# Reshaping an antibody interface, swap by swap

Our target was a restriction endonuclease domain-containing protein from Heliobacteriaceae: MGLHRGRVHSMLEQAKEQGRKVYVYFADGDVKRFQIVDLTPTIAYGIRDDILDPTIQPIPTQKITAVEWV

Our starting binder was an antibody Fv: VH: EVQLLESGGGLVQPGGSLRLSCAASGFTLDNGFMSWVRQAPGKGLEWVSSINLESGTTYYADSVKGRFTISRDNSKNTLYLQMNSLRAEDTAVYYCARSKSSVYDFDLAMDVWGQGTTVTVSS VL: QAVLTQPASLSASPGASASLTCTLRSGIDVGRHFIYWYQQKPGSPPQYLLRYLMESFKQQGSGVPSRFSGSKDASANAGILLISGLQSEDEADYYCMIMTGGTTVFGGGTKLTVL

Folding the sequences together gives this model.
Amino acid sequence: MGLHRGRVHSMLEQAKEQGRKVYVYFADGDVKRFQIVDLTPTIAYGIRDDILDPTIQPIPTQKITAVEWV
Amino acid sequence: EVQLLESGGGLVQPGGSLRLSCAASGFTLDNGFMSWVRQAPGKGLEWVSSINLESGTTYYADSVKGRFTISRDNSKNTLYLQMNSLRAEDTAVYYCARSKSSVYDFDLAMDVWGQGTTVTVSS
Amino acid sequence: QAVLTQPASLSASPGASASLTCTLRSGIDVGRHFIYWYQQKPGSPPQYLLRYLMESFKQQGSGVPSRFSGSKDASANAGILLISGLQSEDEADYYCMIMTGGTTVFGGGTKLTVL
């Protein structure tokens, strides 16, 4: 759990720094594609570019189970 | 070279139908967005419809919902706009536009446009 | 109230700067939206110029000179296209655009005259 959380946060940090899109996996089985615009210890801020509503969304990092590169 | 070429415009009476085509070359219609944008004579740009090429999800301006249908045929690498129940206010030059997909950039900017095809709806 | 409002026209001298505004309707926060900008010359299709969300999230269109830049004025709830070092070929119509709620919306356009 702690190492898994560390990997999620590290990958979100890399996504923000590189400007590279990620798939974000949620505990409920949902998957969404994001570009990460900002990151705090507990919240990722992302924008979806696969819908006609590219607005900043706060994502509690506690709800994220995995992050994968697009 | 990436290019878009619209066709199928013409003169049509109110209540009529027309199908516009947008032939793509230099890329395939398999990711990103394609859009139709129109411009009435002497007027500004008006978005008409978009399709997400990956999911197939379609989007329409309120002014055309229920009358216009966006679609594509990947075997012909062509985007379509079926226009039914045409009205005088649909008179415009119709452009198709591509939004580029990239792992690094947002792909919603319409970065490639065709030359347009003219639709005139008149009695 | 229009979703996006642009002044109909603007004039500026060669070598000067022009600041084109795109004001969002009350209730739509400029800080949350990418503002896209397009240039259109007579008889031609629009061309993508740039988009701006914030300084760390902006993009210049391919081949677009660096004298074109985007910004925002939060107090006016507006996106801004700045064109510095104006040249005669910058005379064109300029449109802003946003995407919200499953729609795409253009402003009414600004005709820029370079005199």

The site consisted mostly of target loops. One, from Arg48 to Ile56, presented Leu52 to both antibody chains, while another, around Lys21, met the backbone of CDR-H3. Target strands contributed Arg33, Gln35, Val37 and Ile47.

Numbering is sequential along each chain. Binder residues carry a VH or VL label, and unlabelled residues belong to the target. Every structure, gain, loss and tie here was computed, not measured.

## 1. VH valine 103 to glutamate

Swapping VH valine 103 to glutamate left predicted binding essentially unchanged, so the parent sequence, our best design so far, stood. The valine had rested against Val70, whereas glutamate leaned on Arg20. Both made a backbone hydrogen bond with Lys21, which may explain the tolerance.

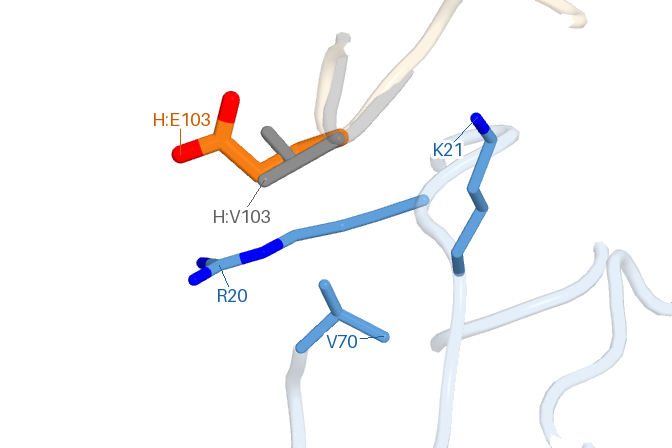
VH valine 103 to glutamate, with the old side chain gray, the new one orange, and target Arg20, Lys21 and Val70 blue. The close-ups each come from a single predicted structure, whose polar contacts are dashed; the text goes by what most predictions agree on, which may be fewer bonds.

## 2. VH aspartate 105 to tyrosine, VL glycine 101 to lysine

Together, VH aspartate 105 to tyrosine and VL glycine 101 to lysine improved the modelled interface, and both were kept. The tyrosine preserved a backbone hydrogen bond to Lys21, and the lysine's backbone gained one to Asp53. Elsewhere, VL Arg32 bonded to the Ile56 backbone, and VH Val103 left Val70. VH Asp107 lost its salt bridge with Arg33 but escaped the like charge of Asp49. Neither swap could be credited alone.

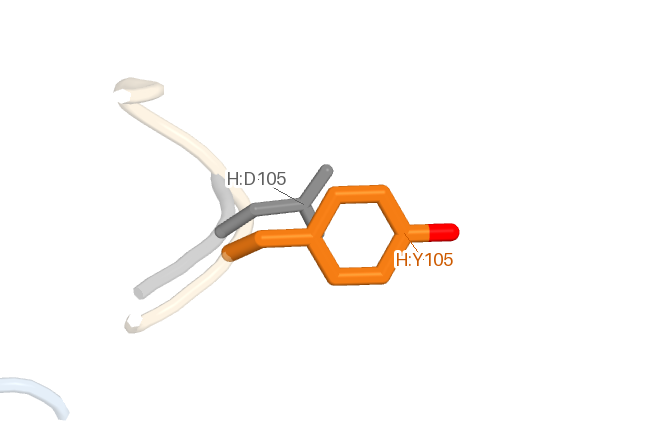
A close view of VH aspartate 105 to tyrosine.

## 3. VL histidine 33 to asparagine

VL histidine 33 to asparagine was predicted to be helpful and joined the parent sequence. Histidine had lain against Thr55, which asparagine only grazed. Meanwhile, VL Leu53 reached Ile47, VL Met54 reached Val37, and the VH Val103 backbone gained a bond to Lys21. Perhaps the smaller residue let neighboring loops settle closer.

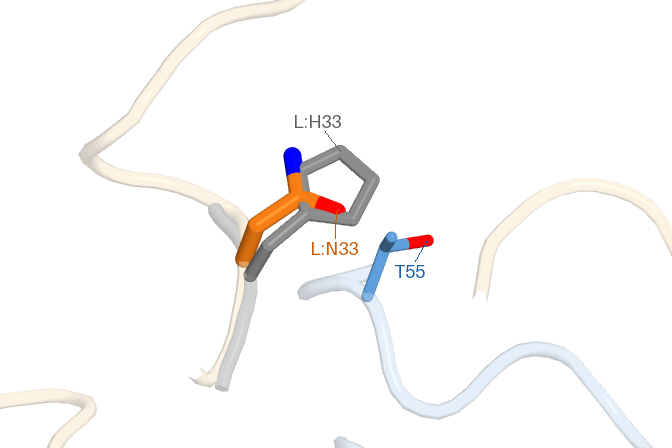
VL histidine 33 to asparagine, beside target Thr55.

## 4. VH phenylalanine 33 to tyrosine

The mutant with VH phenylalanine 33 to tyrosine ranked about level and was set aside. Phenylalanine had covered Asp50, Ile51 and Leu52. Tyrosine hydrogen-bonded to the backbone of Asp49, Ile51 and Leu52 but packed only against Leu52, apparently an even trade.

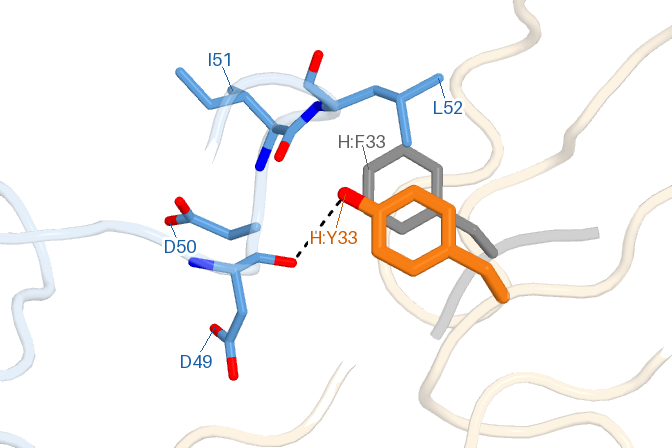
VH phenylalanine 33 to tyrosine, with target Asp49 through Leu52.

## 5. VH leucine 108 to tyrosine

VH leucine 108 to tyrosine was predicted to destabilize the complex greatly, so leucine stayed. Tyrosine retained leucine's contacts with Asp49 and Pro54, added Ile51, and hydrogen-bonded along the backbone from Arg48 to Ile51. However, VH Val103 lost a bond to Lys21, and VL Leu53 left Ile47. The larger ring may have strained the fit despite its extra contacts.

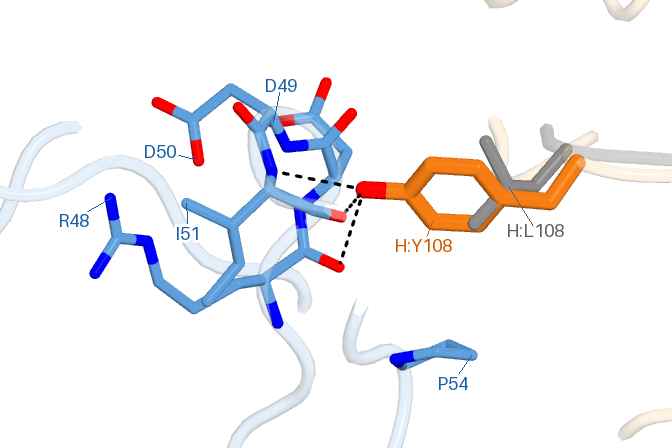
VH leucine 108 to tyrosine, with target Arg48 through Ile51 and Pro54.

## 6. VL leucine 53 to arginine

Predicted binding was sharply reduced by VL leucine 53 to arginine, and the swap was dropped. Leucine had nestled against Ile47 and Ile56. The arginine could not be placed reliably, though a long, charged side chain plausibly suited this hydrophobic patch poorly.

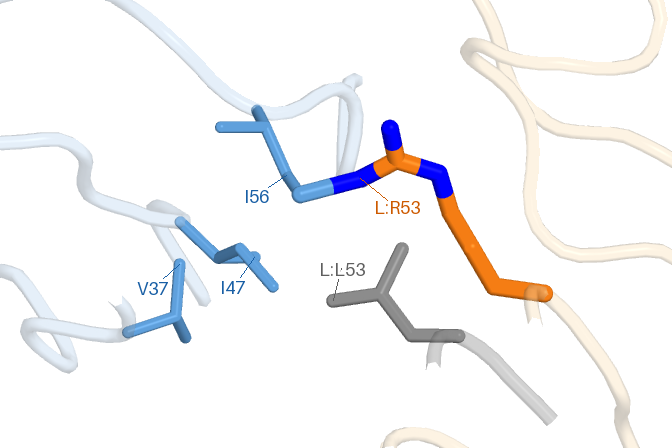
VL leucine 53 to arginine, near target Val37, Ile47 and Ile56.

## 7. VH serine 102 to glutamine

VH serine 102 to glutamine was predicted to be harmless, but was not adopted. Both residues bonded to Lys21 through their own backbone, so the side chain probably mattered little. VL Leu53 slipped off Ile47 without evident cost.

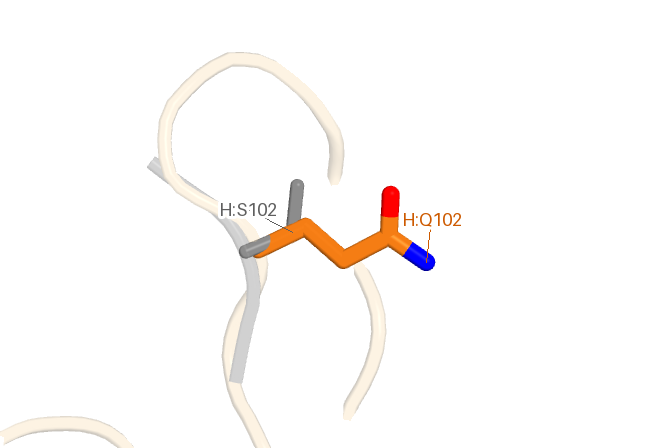
A close view of VH serine 102 to glutamine.

## 8. VH tyrosine 59 to valine

With VH tyrosine 59 to valine, the design ranked far worse, and the parent sequence stood. Tyrosine had helped surround Leu52, alongside VH Phe33, VH Trp47 and VL Met99. The mutant's geometry was uncertain, but valine was probably too short to do that job.

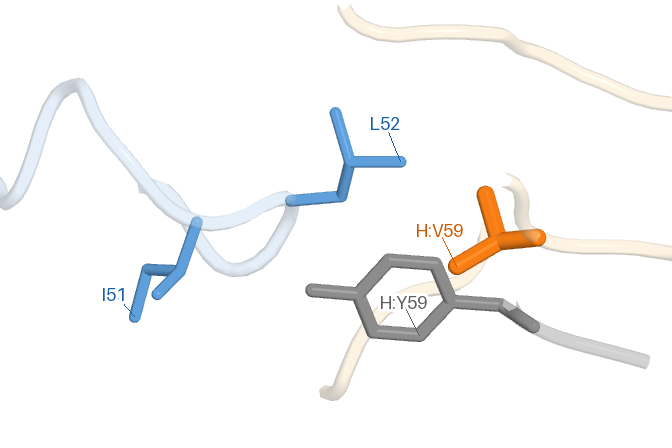
VH tyrosine 59 to valine, beside target Ile51 and Leu52.

## 9. VL phenylalanine 57 to asparagine

VL phenylalanine 57 to asparagine was predicted to stabilize the complex and was carried forward. The ring had pressed against Gln35 and Val37, while asparagine merely brushed them and Ile47. VL Phe34 gained contact with Pro54 as VL Leu53 lost Ile47. A small amide may have suited this partly polar surface, although the contacts alone did not explain the gain.

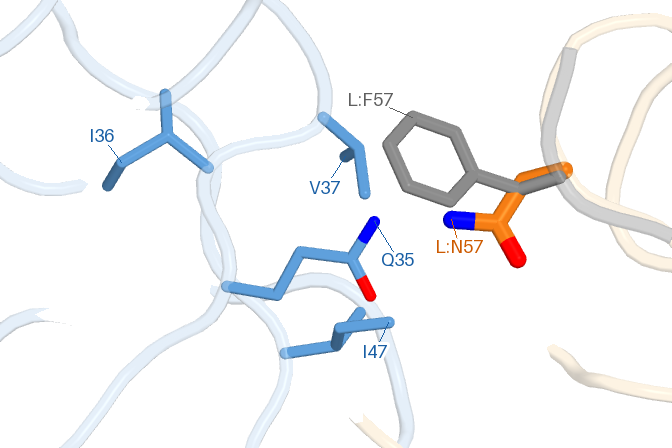
VL phenylalanine 57 to asparagine, with target Gln35, Ile36, Val37 and Ile47.

## 10. VH aspartate 107 to asparagine

The modelled interface deteriorated with VH aspartate 107 to asparagine, so aspartate remained. Its backbone had hydrogen-bonded to Asp49, which asparagine scarcely reached. You might expect removing a negative charge near an acidic loop to help, but the aspartate may have held its own loop in position.

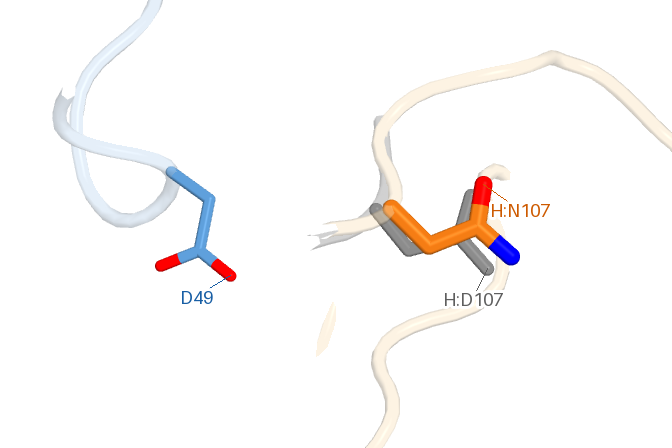
VH aspartate 107 to asparagine, beside target Asp49.

## 11. VH tyrosine 104 to leucine

VH tyrosine 104 to leucine made little difference to predicted binding and was not kept. Packing against Arg20 and Val70 disappeared, but the backbone pairing with Lys21 survived. Here too, the main chain seemed to matter most.

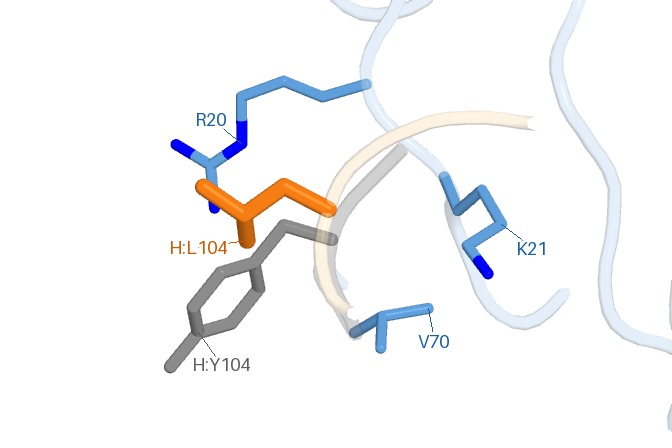
VH tyrosine 104 to leucine, with target Arg20, Lys21 and Val70.

## 12. VH phenylalanines 33 and 106 to leucine

Combining VH phenylalanine 33 to leucine with VH phenylalanine 106 to leucine was predicted to be very harmful, and both were discarded. The first ring had covered Asp50 through Leu52, and the second had touched Gln35, Ile47, Arg48, Asp49 and Pro54. No dependable arrangement emerged for the mutant. Lost aromatic surface was a likely cause, but we could not apportion it between the swaps.

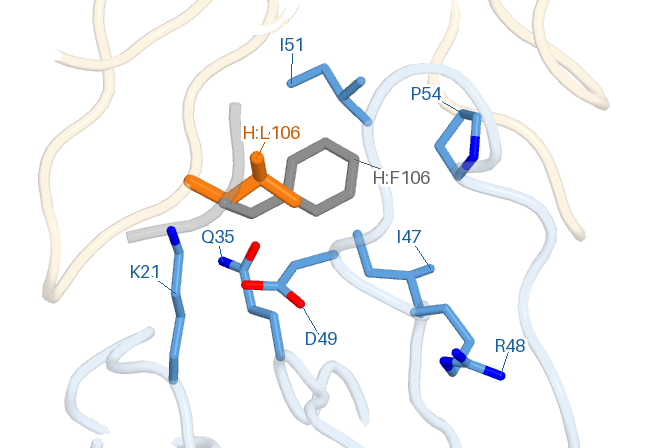
VH phenylalanine 106 to leucine, among target residues including Gln35, Ile47, Asp49 and Pro54.

## 13. VH tyrosine 105 to leucine

VH tyrosine 105 to leucine ranked much worse and went no further. In the parent sequence, the ring by now lay against Gly19 and Arg20. Leucine lacked that packing, though its backbone bonded to Lys21. Backbone pairing with Lys21 shifted from VH Tyr104 to VH Val103, and VH Tyr104 left Val70, suggesting that the missing ring had helped align the loop.

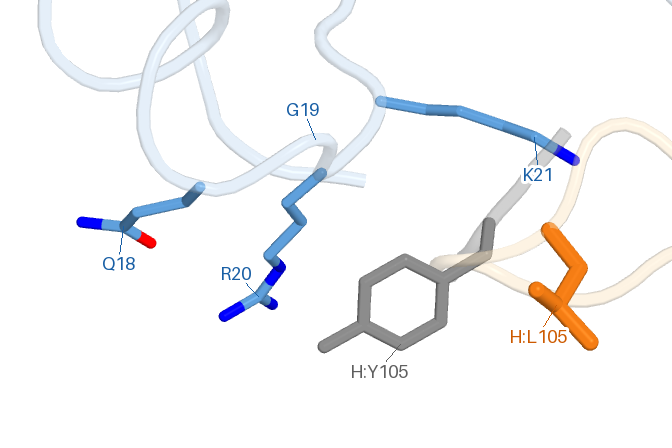
VH tyrosine 105 to leucine, with target Gln18 through Lys21.

## 14. VH tyrosine 105 to asparagine, VL asparagine 33 to tyrosine

Pairing VH tyrosine 105 to asparagine with VL asparagine 33 to tyrosine greatly reduced predicted binding, so neither was retained. The new VL ring settled against Thr55. In VH, packing against Gly19 and Arg20 vanished, and the Lys21 pairing again moved to VH Val103. That echoed the previous mutant, though either swap could have contributed.

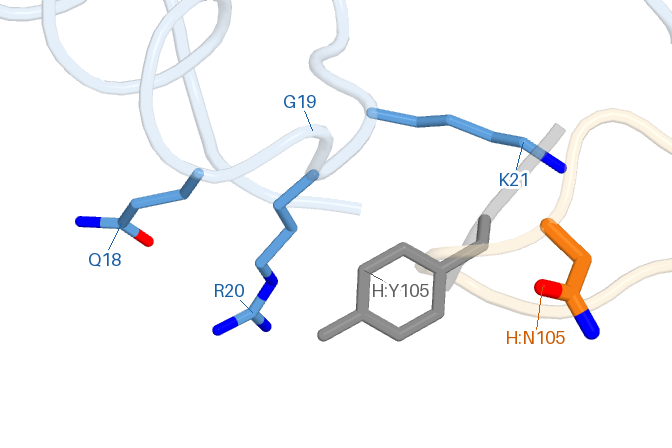
VH tyrosine 105 to asparagine, with target Gln18 through Lys21.

## 15. VL leucine 53 to methionine

With VL leucine 53 to methionine, the modelled interface deteriorated badly, and leucine stayed. Both side chains touched Ile56, but VH Asp107 lost its bond to Asp49, and VL Phe34 left Pro54. Hydrophobicity alone seemed insufficient, and leucine's branched shape may have helped seat the antibody.

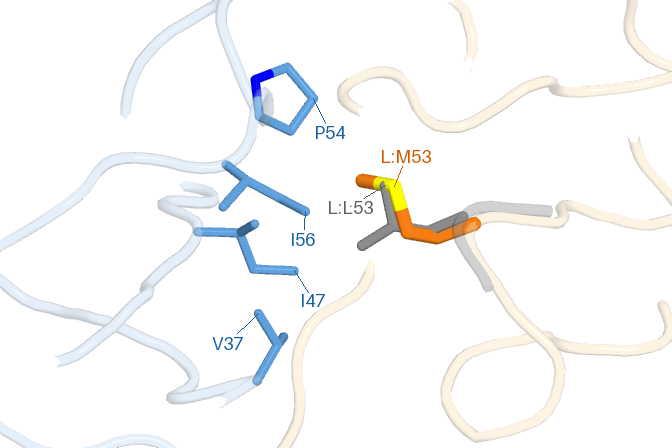
VL leucine 53 to methionine, near target Val37, Ile47, Pro54 and Ile56.

## 16. VH tyrosine 105 to proline

VH tyrosine 105 to proline was predicted to destabilize the complex severely and was rejected. In place of the ring's packing against Gly19 and Arg20, proline only skimmed Gly19 and Gln35. VH Val103 and VH Tyr104 lost their backbone bonds to Lys21. Proline's constrained backbone probably compounded the loss of the tyrosine.

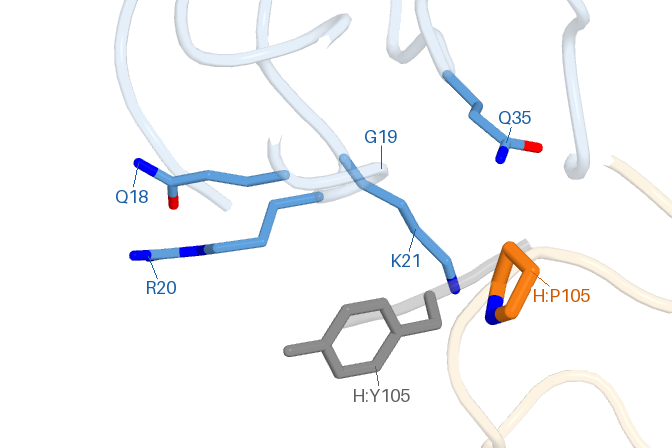
VH tyrosine 105 to proline, with target Gln18 through Lys21 and Gln35.

## 17. VL phenylalanine 34 to isoleucine

Predicted binding improved with VL phenylalanine 34 to isoleucine, and this mutant became the parent sequence. Isoleucine kept the contact with Pro54 but gave up Ile47. VL Leu53 now packed against Ile47 and Val37, and VL Asn57 hydrogen-bonded to Gln35. Trimming the ring apparently made room for CDR-L2.

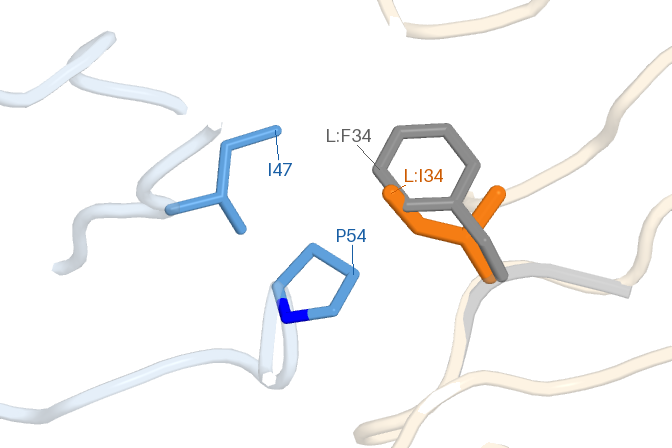
VL phenylalanine 34 to isoleucine, beside target Ile47 and Pro54.

## 18. VH phenylalanine 33 to tryptophan, VL lysine 101 to asparagine

VH phenylalanine 33 to tryptophan, together with VL lysine 101 to asparagine, ranked about the same, leaving the parent sequence in place. Tryptophan preserved the packing from Asp50 to Leu52 and added a bond to the Asp49 backbone. Asparagine, like lysine, bonded to Asp53 through its backbone. Both swaps may have been tolerated, or their effects may have cancelled.

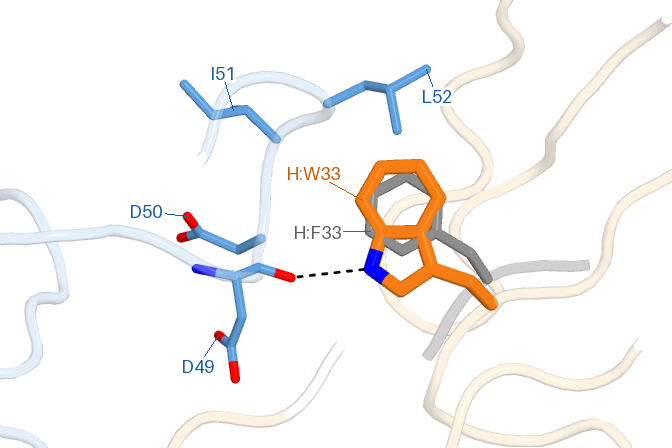
VH phenylalanine 33 to tryptophan, with target Asp49 through Leu52.

## What this target wants from a binder

The best design overall was mutant 17: VH: EVQLLESGGGLVQPGGSLRLSCAASGFTLDNGFMSWVRQAPGKGLEWVSSINLESGTTYYADSVKGRFTISRDNSKNTLYLQMNSLRAEDTAVYYCARSKSSVYYFDLAMDVWGQGTTVTVSS VL: QAVLTQPASLSASPGASASLTCTLRSGIDVGRNIIYWYQQKPGSPPQYLLRYLMESNKQQGSGVPSRFSGSKDASANAGILLISGLQSEDEADYYCMIMTKGTTVFGGGTKLTVL

It ranked far better than the start, with a confidently predicted interface. It carried aspartate 105 to tyrosine in VH. In VL, it carried histidine 33 to asparagine, phenylalanine 34 to isoleucine, phenylalanine 57 to asparagine and glycine 101 to lysine.

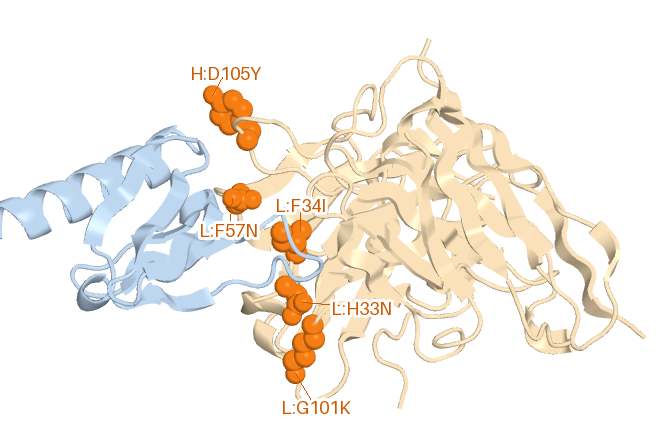
The final complex, with the target pale blue, the binder pale orange, and side chains that differ from the start as orange spheres.

So what should we take away? Around Leu52 and Pro54, the predictions favored a hydrophobic cradle: aromatics at VH 33, 47, 59 and 106, with VH Leu108 and VL Met99. Backbone hydrogen bonds from VH Asp107 and VL 101 and 102 accompanied that packing.

At the Lys21 loop, they favored tyrosine at VH 105 and intact backbone bonding, while VH 102, 103 and 104 each tolerated the side chain tried. In VL, they favored leucine at position 53, against Val37, Ile47 and Ile56, with smaller residues replacing the rings at VL 33, 34 and 57.

They argued against stripping aromatics from the cradle, replacing VH Tyr105 or VL Leu53, neutralizing VH Asp107, and putting a bulky ring at VH 108. In these models, how the loops fitted together seemed to matter more than how many contacts any one residue made.